The target is a DUF4440 domain-containing protein from Actinomycetes.

Target sequence: MPGTDHGIVRDVLDEWKAGIDAHDPARVAAVFTDDAVFQGLHPYTVGRDGVFAYYDGQPQGLTVTYRVEEVRRPADGVLLGYGRADFTRADGTMIPLMLGVVVIHTGDGWRIQQYQVSAVPS

Starting nanobody, numbered sequentially rather than by an antibody scheme: EVQLQASGGGLVQAGGSLRLSCAASGSDFSILHMAWYRQSPGKERELVAKSTALGTEYADSVKGRFTISNDAAKNTVDLQMNSLKPEDTAVYYCNAVVPDRSGRRIRFLNVWGQGTQVTVSS

Folding the sequences together gives this model.
Amino acid sequence: MPGTDHGIVRDVLDEWKAGIDAHDPARVAAVFTDDAVFQGLHPYTVGRDGVFAYYDGQPQGLTVTYRVEEVRRPADGVLLGYGRADFTRADGTMIPLMLGVVVIHTGDGWRIQQYQVSAVPS
Amino acid sequence: EVQLQASGGGLVQAGGSLRLSCAASGSDFSILHMAWYRQSPGKERELVAKSTALGTEYADSVKGRFTISNDAAKNTVDLQMNSLKPEDTAVYYCNAVVPDRSGRRIRFLNVWGQGTQVTVSS
């Protein structure tokens, strides 16, 4: 079932990407649980409001690509995803990051409960 | 509590330059982003420039003339204003978005500095 687990993580990250590419921070925040621990390139927050504020504050024209490298299923309804997230600014410059997520099955579908990035050393 | 101190305003002839500076101080803070806004008499406060970890954003009316820069070590954000026009006359406010860690939900708060007057004579 590795393809199914990878598919779930990709479906969640596709919705996250779609919100970012459209500069729709409400859409991005909806991918997360209401208690999600979120750490972008700034101090961590807890809850959807922090996710909203982070992406609402980003410049127009920001886009992201990602690649899922590893998926683990430590328990039923819990997936770990790990890979790359490359953010591209409107001027074409890129910010490469490593991304780790915990995705959980809720009554309303799969949602991110923990999100953390780190810089890729040069 | 985070406090913002803005400085550098004044009177300048059209075509001239000014540099605004905003310093953040206070205990145990991290800043999501910092920005400069301005307000002319009878008009709404408008974004001039914003600096985030993922890039910068400028109002269309100032692109190519104004440059925002920050010094994370000193928690300052500067606005270099070149080729000033009478239309740039306004009170300029610096803004920082910071986490409020006083509750279990970690939210963001807007902090505003005192305004500094910029007057551009023709």
């Amino acid at each position: 079932m590795p393809g199914t687990d990878h598919g779930i993580v990709r479906d969640v990250l596709d919705e996250w990407k779609a919100g970012i590419d459209a500069h729709d921070p409400a859409r991005v925040a909806a991918v997360f649980t209401d208690d999600a621990v979120f750490q972008g390139l700034h101090p961590y927050t807890v809850g959807r409001d922090g996710v909203f504020a982070y992406y609402d504050g980003q410049p127009q024209g920001l886009t992201v690509t990602y690649r899922v490298e590893e998926v683990r299923r430590p328990a039923d309804g819990v997936l770990l995803g790990y890979g790359r997230a490359d953010f591209t600014r409107a001027d074409g410059t890129m910010i490469p990051l490593m991304l780790g997520v915990v995705v959980i099955h809720t009554g309303d579908g799969w949602r991110i409960q923990q999100y953390q990035v780190s810089a890729v050393p040069s | 509590e985070v406090q913002l101190q803005a400085s550098g305003g004044g009177l300048v002839q059209a075509g001239g330059s000014l540099r605004l500076s905003c310093a953040a101080s206070g205990s145990d803070f991290s800043i999501l982003h910092m920005a400069w806004y301005r307000q002319s008499p009878g008009k709404e406060r408008e974004l001039v420039a914003k600096s985030t970890a993922l890039g910068t954003e400028y109002a269309d009316s100032v692109k190519g003339r104004f440059t925002i820069s920050n010094d994370a070590a000193k928690n300052t954000v500067d606005l270099q204003m070149n080729s000033l026009k009478p239309e740039d006359t306004a009170v300029y406010y610096c803004n920082a978005v910071v986490p409020d860690r006083s509750g279990r939900r970690i939210r963001f708060l807007n902090v505003w500095g005192q305004g500094t007057q910029v007057t551009v004579s023709s």

All structures and shifts in binding described here were computed, and none was checked by experiment.

## Candidate 1: positions 28, 52 and 106

The nanobody received isoleucine in place of Asp28, glycine in place of Thr52 and glutamine in place of Ile106. Predicted binding was improved, making this the current lead. In CDR3, Ile106 had packed against target Tyr44, Thr45 and Val46; glutamine kept the Thr45 contact and hydrogen-bonded to the Val46 backbone. Gly52 gave up threonine's hydrogen bond to target Gln58, but binder Ala53 and Lys50 gained bonds to target Gln58 and Asp56, respectively. Position 28 made no lasting contact either way. No single change could be credited.

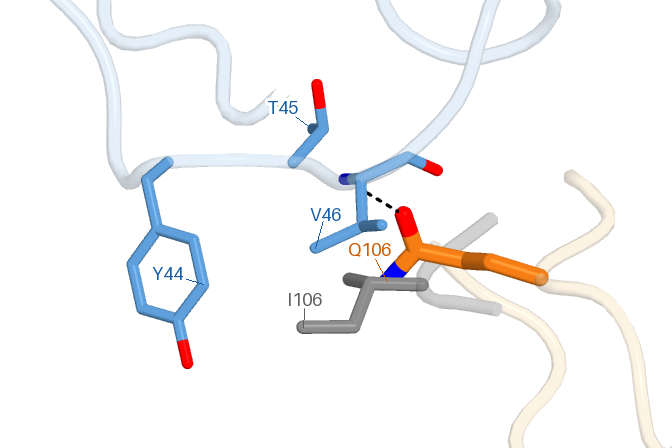
Glutamine in place of Ile106 beside target Tyr44, Thr45 and Val46, with the old side chain gray, the new one orange and target residues blue. These views use one predicted model apiece and draw its polar contacts as dashes; the discussion ignores those that don't recur across predictions.

## Candidate 2: position 108

Leucine in place of Phe108 was predicted to be beneficial and was carried forward. The ring had covered target Thr45, Asp49, Gly50 and Ala53, whereas leucine rested only on Asp49. Meanwhile, Phe29 and Ser30 in CDR1 gained packing on target Pro43, and Phe29 also on Tyr44. The smaller side chain may have let the nanobody settle differently.

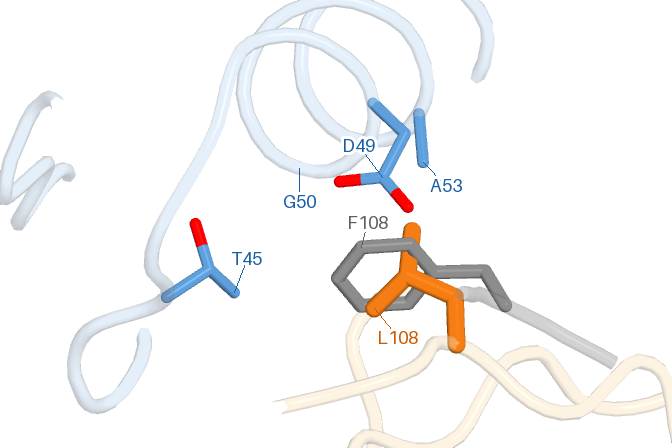
Leucine in place of Phe108, with target Thr45, Asp49, Gly50 and Ala53.

## Candidate 3: position 50

Histidine in place of Lys50 was predicted to be severely damaging. This CDR2 lysine had hydrogen-bonded to the backbone of target Asp56 and lain against Gly57; the variant had no reliable pose. A shorter, mostly uncharged histidine probably could not provide the same bond.

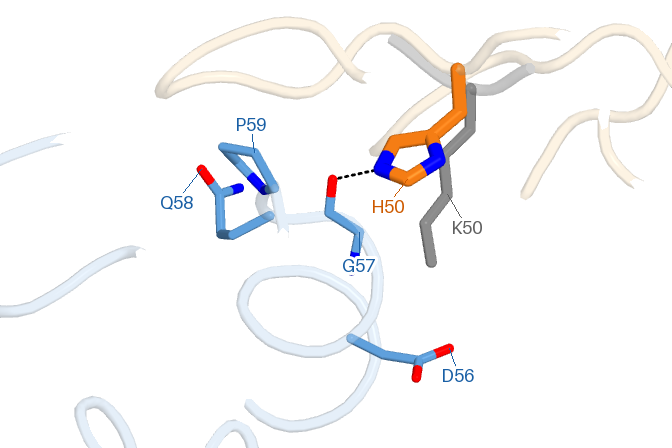
Histidine in place of Lys50, with target residues Asp56 to Pro59.

## Candidate 4: positions 29, 55 and 106

With leucine in place of both Phe29 and Gly55, and histidine in place of Gln106, the nanobody underperformed in silico. Leu55 packed on target Gln58, Pro59 and Arg89, and His106 engaged target Tyr44 through Val46. However, the pose shifted, Leu29 retained little of phenylalanine's packing, and binder Ser30 and His33 lost their contacts. Local gains apparently did not repay the disturbance.

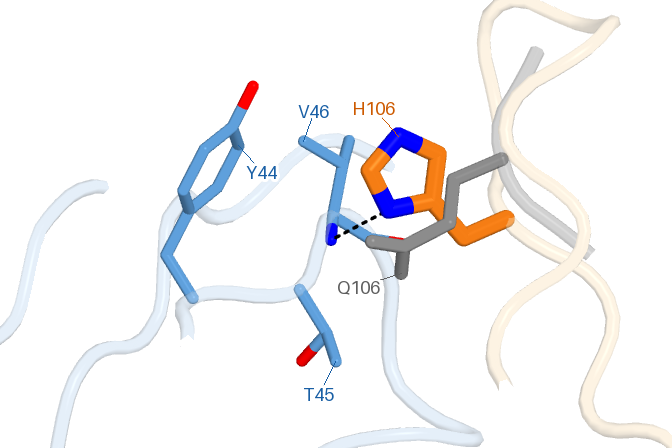
Histidine in place of Gln106, with target Tyr44, Thr45 and Val46.

## Candidate 5: positions 56, 57 and 108

Valine in place of Thr56, glutamine in place of Glu57 and lysine in place of Leu108 left predicted binding essentially unchanged. Position 56 still only grazed target Pro59. Gln57 preserved glutamate's contacts with target Pro59 and Gln60, suggesting that the charge was dispensable. Lys108 traded packing on target Asp49 for Ala53 and a salt bridge with Asp56. The current lead was retained.

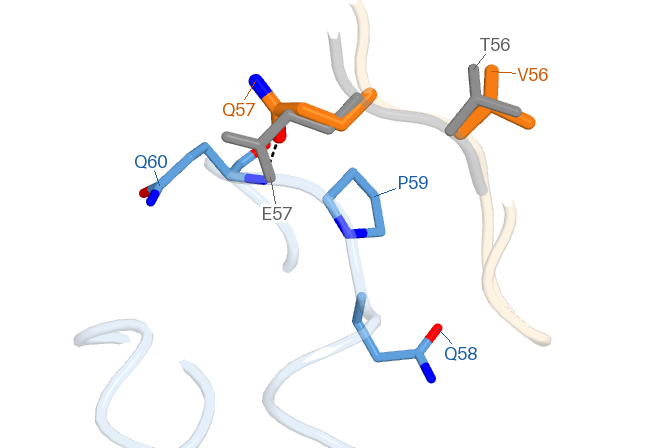
Glutamine in place of Glu57 and valine in place of Thr56, with target Gln58, Pro59 and Gln60.

## Candidate 6: position 55

Phenylalanine in place of Gly55 was predicted to diminish binding sharply. Glycine had skirted target Gly57, Gln58, Pro59 and Arg89, and the variant could not be placed with confidence. The CDR2 loop may need glycine's small size or backbone freedom here.

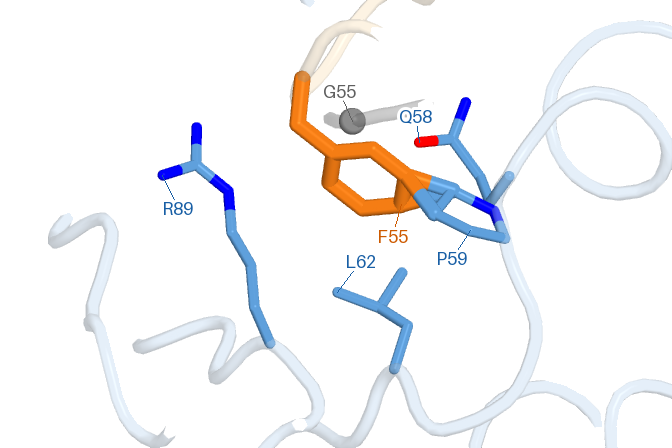
Phenylalanine in place of Gly55, with target Gln58, Pro59, Leu62 and Arg89.

## Candidate 7: positions 30, 32 and 54

Alanine in place of Ser30, methionine in place of Leu32 and phenylalanine in place of Leu54 were together predicted to be strongly deleterious. No dependable pose emerged. Ser30 had touched target Pro43, and Leu32 target His42 and Thr45. Leu54 had occupied a largely hydrophobic pocket formed by target Leu41, Tyr54, Gln58, Leu62, Phe87 and Ile95. A rigid ring may have fitted poorly, although the changes could not be separated.

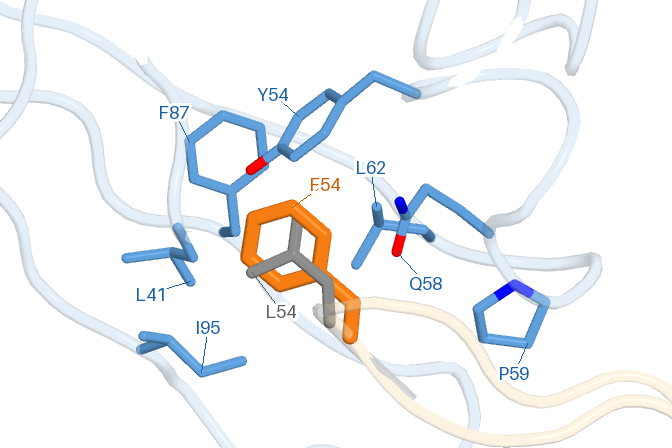
Phenylalanine in place of Leu54, with target residues including Leu41, Tyr54, Leu62, Phe87 and Ile95.

## Candidate 8: position 54

Valine in place of Leu54 greatly reduced predicted binding. Besides filling the pocket, leucine had made backbone hydrogen bonds to target Gln58 and Arg89; with valine, the pose was uncertain. Hydrophobicity alone seemed insufficient, presumably because valine is shorter and branches nearer the backbone.

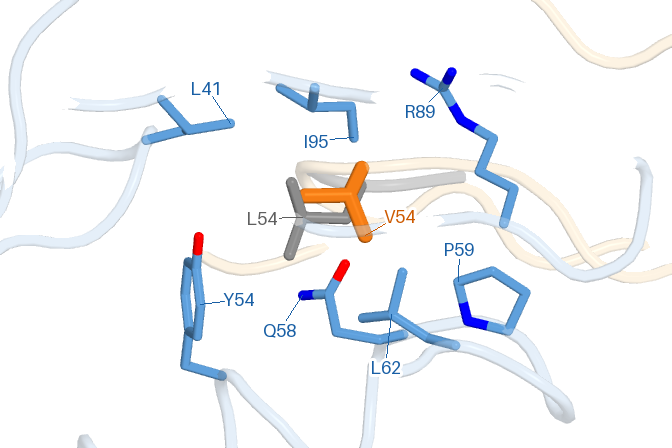
Valine in place of Leu54, with target residues including Leu41, Tyr54, Leu62 and Ile95.

## Candidate 9: positions 31, 57 and 108

Leucine in place of Ile31, aspartate in place of Glu57 and phenylalanine in place of Leu108 were predicted to be neutral overall and were not adopted. Leu31 gained a backbone hydrogen bond to target His42, and Asp57 reproduced glutamate's contacts. Phe108 spread over target Thr45, Asp49 and Gly50, while binder Phe29 and Ser30 lost their packing, mirroring candidate 2. Gains and losses may have cancelled.

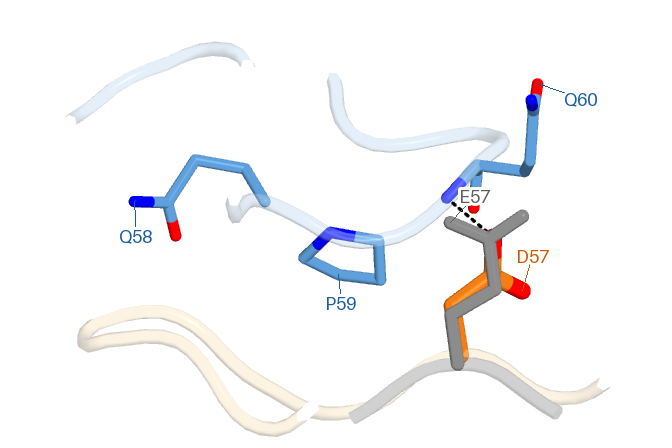
Aspartate in place of Glu57, with target Gln58, Pro59 and Gln60.

## Candidate 10: positions 30, 54 and 56

A nanobody with alanine in place of Ser30, lysine in place of Leu54 and glutamate in place of Thr56 underperformed badly in silico. Its position on the target was unresolved. Ser30 and Thr56 had made modest contacts, so putting a charge in the hydrophobic pocket was the likeliest cause, though it was not tested alone.

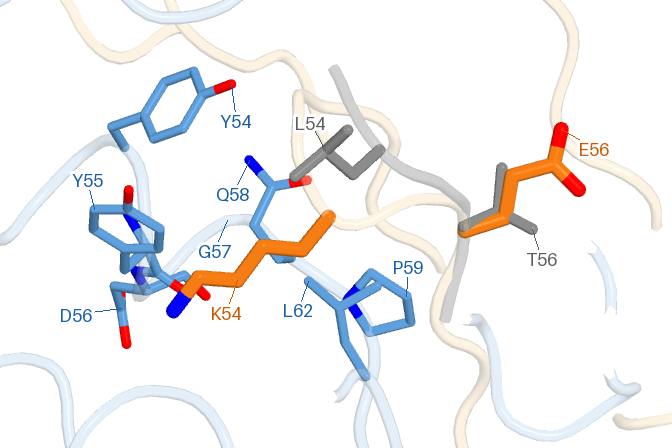
Lysine in place of Leu54 and glutamate in place of Thr56, laid onto the earlier design's pose beside target Tyr54 to Pro59 and Leu62.

## Candidate 11: position 108

Valine in place of Leu108 was predicted to boost binding, and this design became the current lead. Valine kept the contact with target Asp49 and added target Ala53. Binder Gly52 gained a backbone hydrogen bond with target Gly57, although binder Leu32 lost its bond to target His42. A compact side chain perhaps sat more comfortably against this helix.

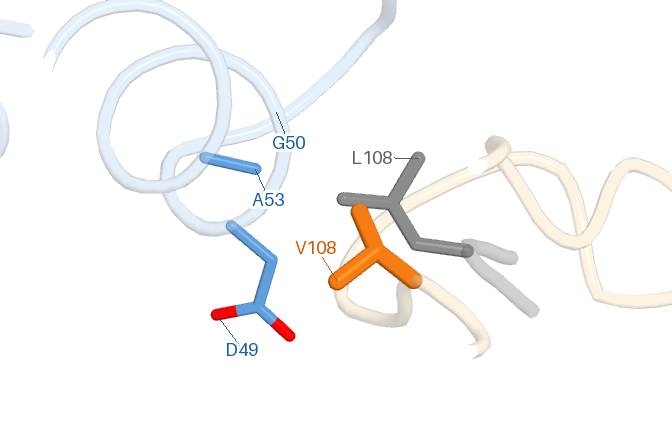
Valine in place of Leu108, with target Asp49, Gly50 and Ala53.

## Candidate 12: positions 57, 99 and 105

Aspartate in place of Glu57, valine in place of Pro99 and methionine in place of Arg105 were jointly predicted to be advantageous, and all were kept. Asp57 preserved the contacts with target Pro59 and Gln60. Val99 only brushed target Thr45, where proline had packed, and Met105 lost arginine's contacts with target Asp35 and Val46. The contacts did not explain the gain.

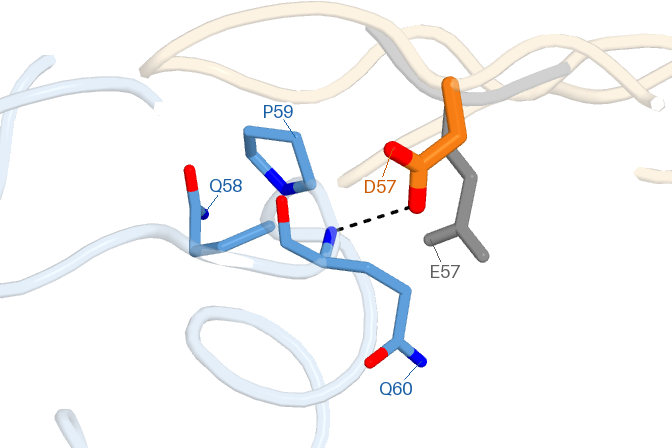
Aspartate in place of Glu57, alongside target Gln58, Pro59 and Gln60.

## Candidate 13: positions 30, 54 and 101

Glycine in place of Ser30, valine in place of Leu54 and histidine in place of Arg101 reduced predicted binding. This time valine was modelled with both backbone hydrogen bonds intact, but it no longer reached target Leu41, Tyr54 or Phe87, consistent with an underfilled pocket. Gly30 scarcely met target Pro43, and His101 packed on target Tyr44 without arginine's hydrogen bond.

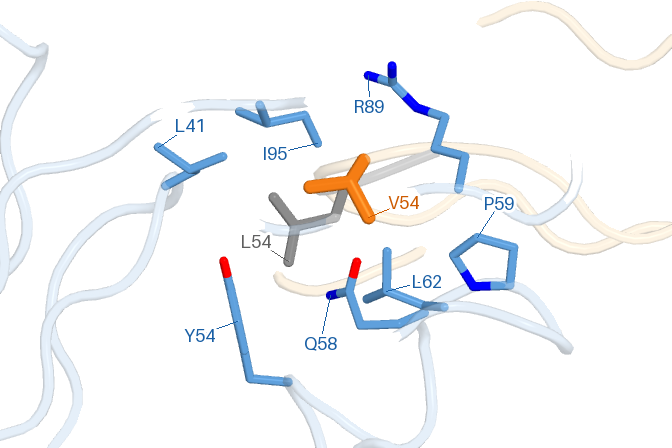
Valine in place of Leu54, with target residues including Leu41, Tyr54, Gln58 and Arg89.

## Candidate 14: positions 32, 52 and 55

Threonine in place of Leu32, asparagine in place of Gly52 and lysine in place of Gly55 were predicted to be highly damaging. No trustworthy pose was found. Leu32 had packed against target His42, Thr45 and Ala53, and both glycines had lightly touched the target. Lost hydrophobic packing or a crowded CDR2 loop could have been responsible.

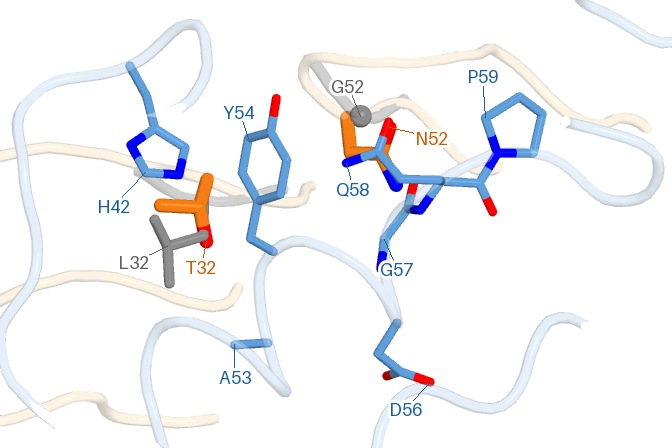
Threonine in place of Leu32 and asparagine in place of Gly52, laid onto the earlier design's pose near target His42, Ala53, Tyr54 and Gly57.

## Candidate 15: positions 30, 55 and 101

Predicted binding was greatly reduced by asparagine in place of Ser30, tyrosine in place of Gly55 and phenylalanine in place of Arg101. The original residues had met target Pro43, Pro59 and Tyr44, respectively; the variant lacked a credible pose. Given candidate 6, the ring at position 55 may have been enough to explain this.

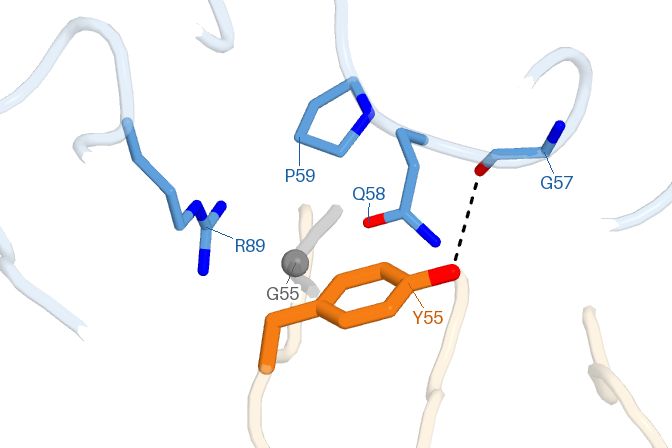
Tyrosine in place of Gly55, with target Gly57, Gln58, Pro59 and Arg89.

## Candidate 16: positions 29, 53 and 54

Isoleucine in place of both Phe29 and Leu54, with proline in place of Ala53, was predicted to be deleterious. Pro53 added packing on target Leu41 and His42, but Ile29 lost target Pro43 and Tyr44. Ile54 lost target Leu41, Phe87 and Ile95 and the hydrogen bond to Gln58, while picking up Tyr55 and Pro59. The pocket appeared to distinguish even between isomers.

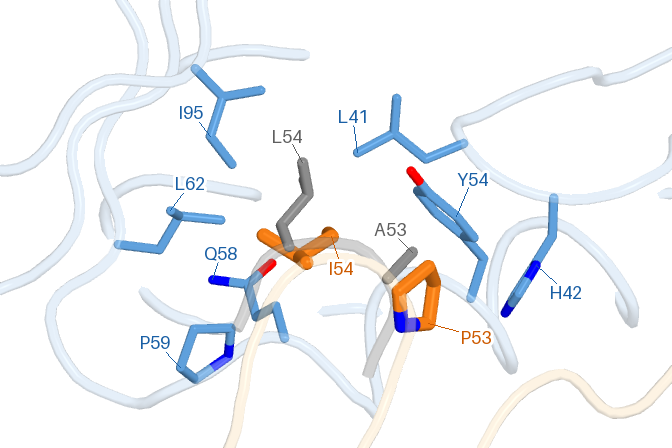
Isoleucine in place of Leu54 and proline in place of Ala53, with target residues including Leu41, His42, Tyr54 and Ile95.

## Candidate 17: positions 30, 54 and 56

Leucine in place of both Ser30 and Thr56, with tyrosine in place of Leu54, was predicted to diminish binding markedly. Binder Tyr54 entered the pocket and hydrogen-bonded to target Tyr54, but lost leucine's packing and backbone bond with target Gln58. Leu30 added target His42, Leu56 remained peripheral, and binder Phe29 lost target Tyr44. These contacts did not account for so large a drop.

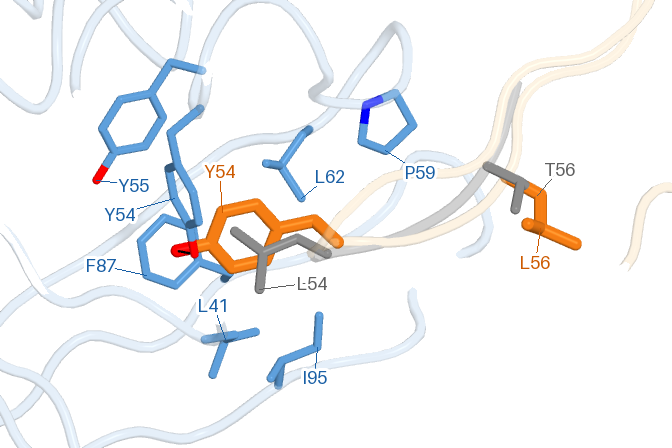
Tyrosine in place of Leu54 and leucine in place of Thr56, with target residues including Tyr54, Pro59, Leu62 and Phe87.

## Candidate 18: position 101

Phenylalanine in place of Arg101 underperformed in silico. Arginine had hydrogen-bonded to target Tyr44, which the ring merely brushed, and binder Phe29 also lost its packing on target Pro43 and Tyr44. The arginine may have helped hold CDR1 against this target loop.

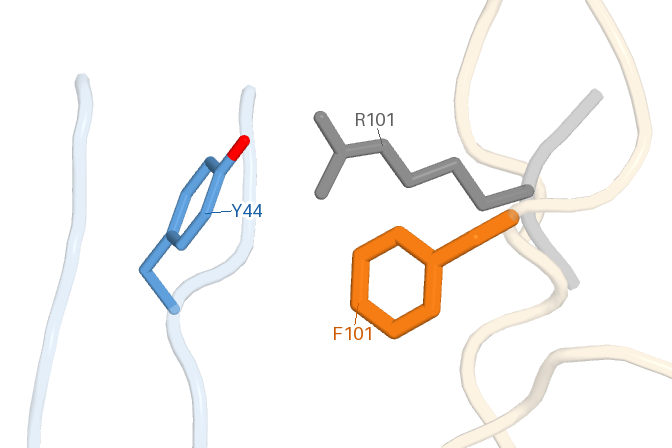
Phenylalanine in place of Arg101, with target Tyr44.

## The design and its target

Candidate 12 was best overall and far outperformed the starting nanobody in silico. It carried Ile28, Gly52, Asp57, Val99, Met105, Gln106 and Val108.

Final sequence: EVQLQASGGGLVQAGGSLRLSCAASGSIFSILHMAWYRQSPGKERELVAKSGALGTDYADSVKGRFTISNDAAKNTVDLQMNSLKPEDTAVYYCNAVVVDRSGRMQRVLNVWGQGTQVTVSS

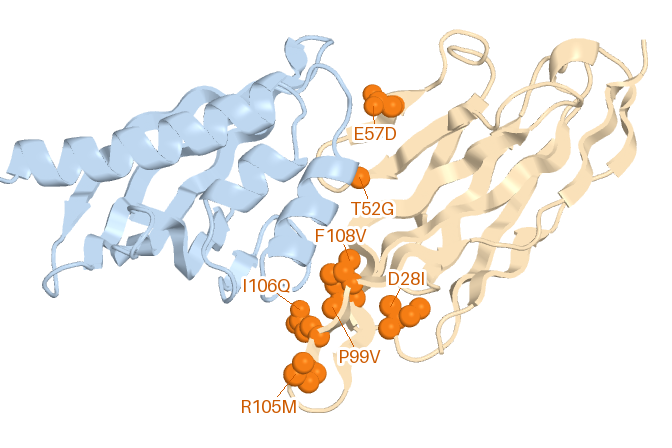
The final complex, with the target pale blue, the binder pale orange and side chains that differ from the start as orange spheres.

The predictions favored leucine at binder position 54, filling the pocket around target Leu41, Tyr54, Leu62, Phe87 and Ile95. Every candidate with a shorter, differently branched, aromatic or charged residue there fared worse, though only valine was tested alone. Nearby, they favored glycine at binder position 55 and the long, charged Lys50 reaching the backbone of target Asp56. Binder position 57 accepted glutamate, glutamine or aspartate.

Along target His42 to Val46, the preferred design offered packing from Phe29, Ser30 and Leu32, and hydrogen bonds from Arg101 and Gln106; of these positions, only 101 was varied alone. Against the target helix at Asp49, single changes at binder position 108 favored valine over leucine, and leucine over phenylalanine. Overall, the predictions argued against bulk at binder position 55, losing the hydrogen bonds of Lys50 or Arg101, and adding local contacts at the expense of the pocket or CDR1 packing.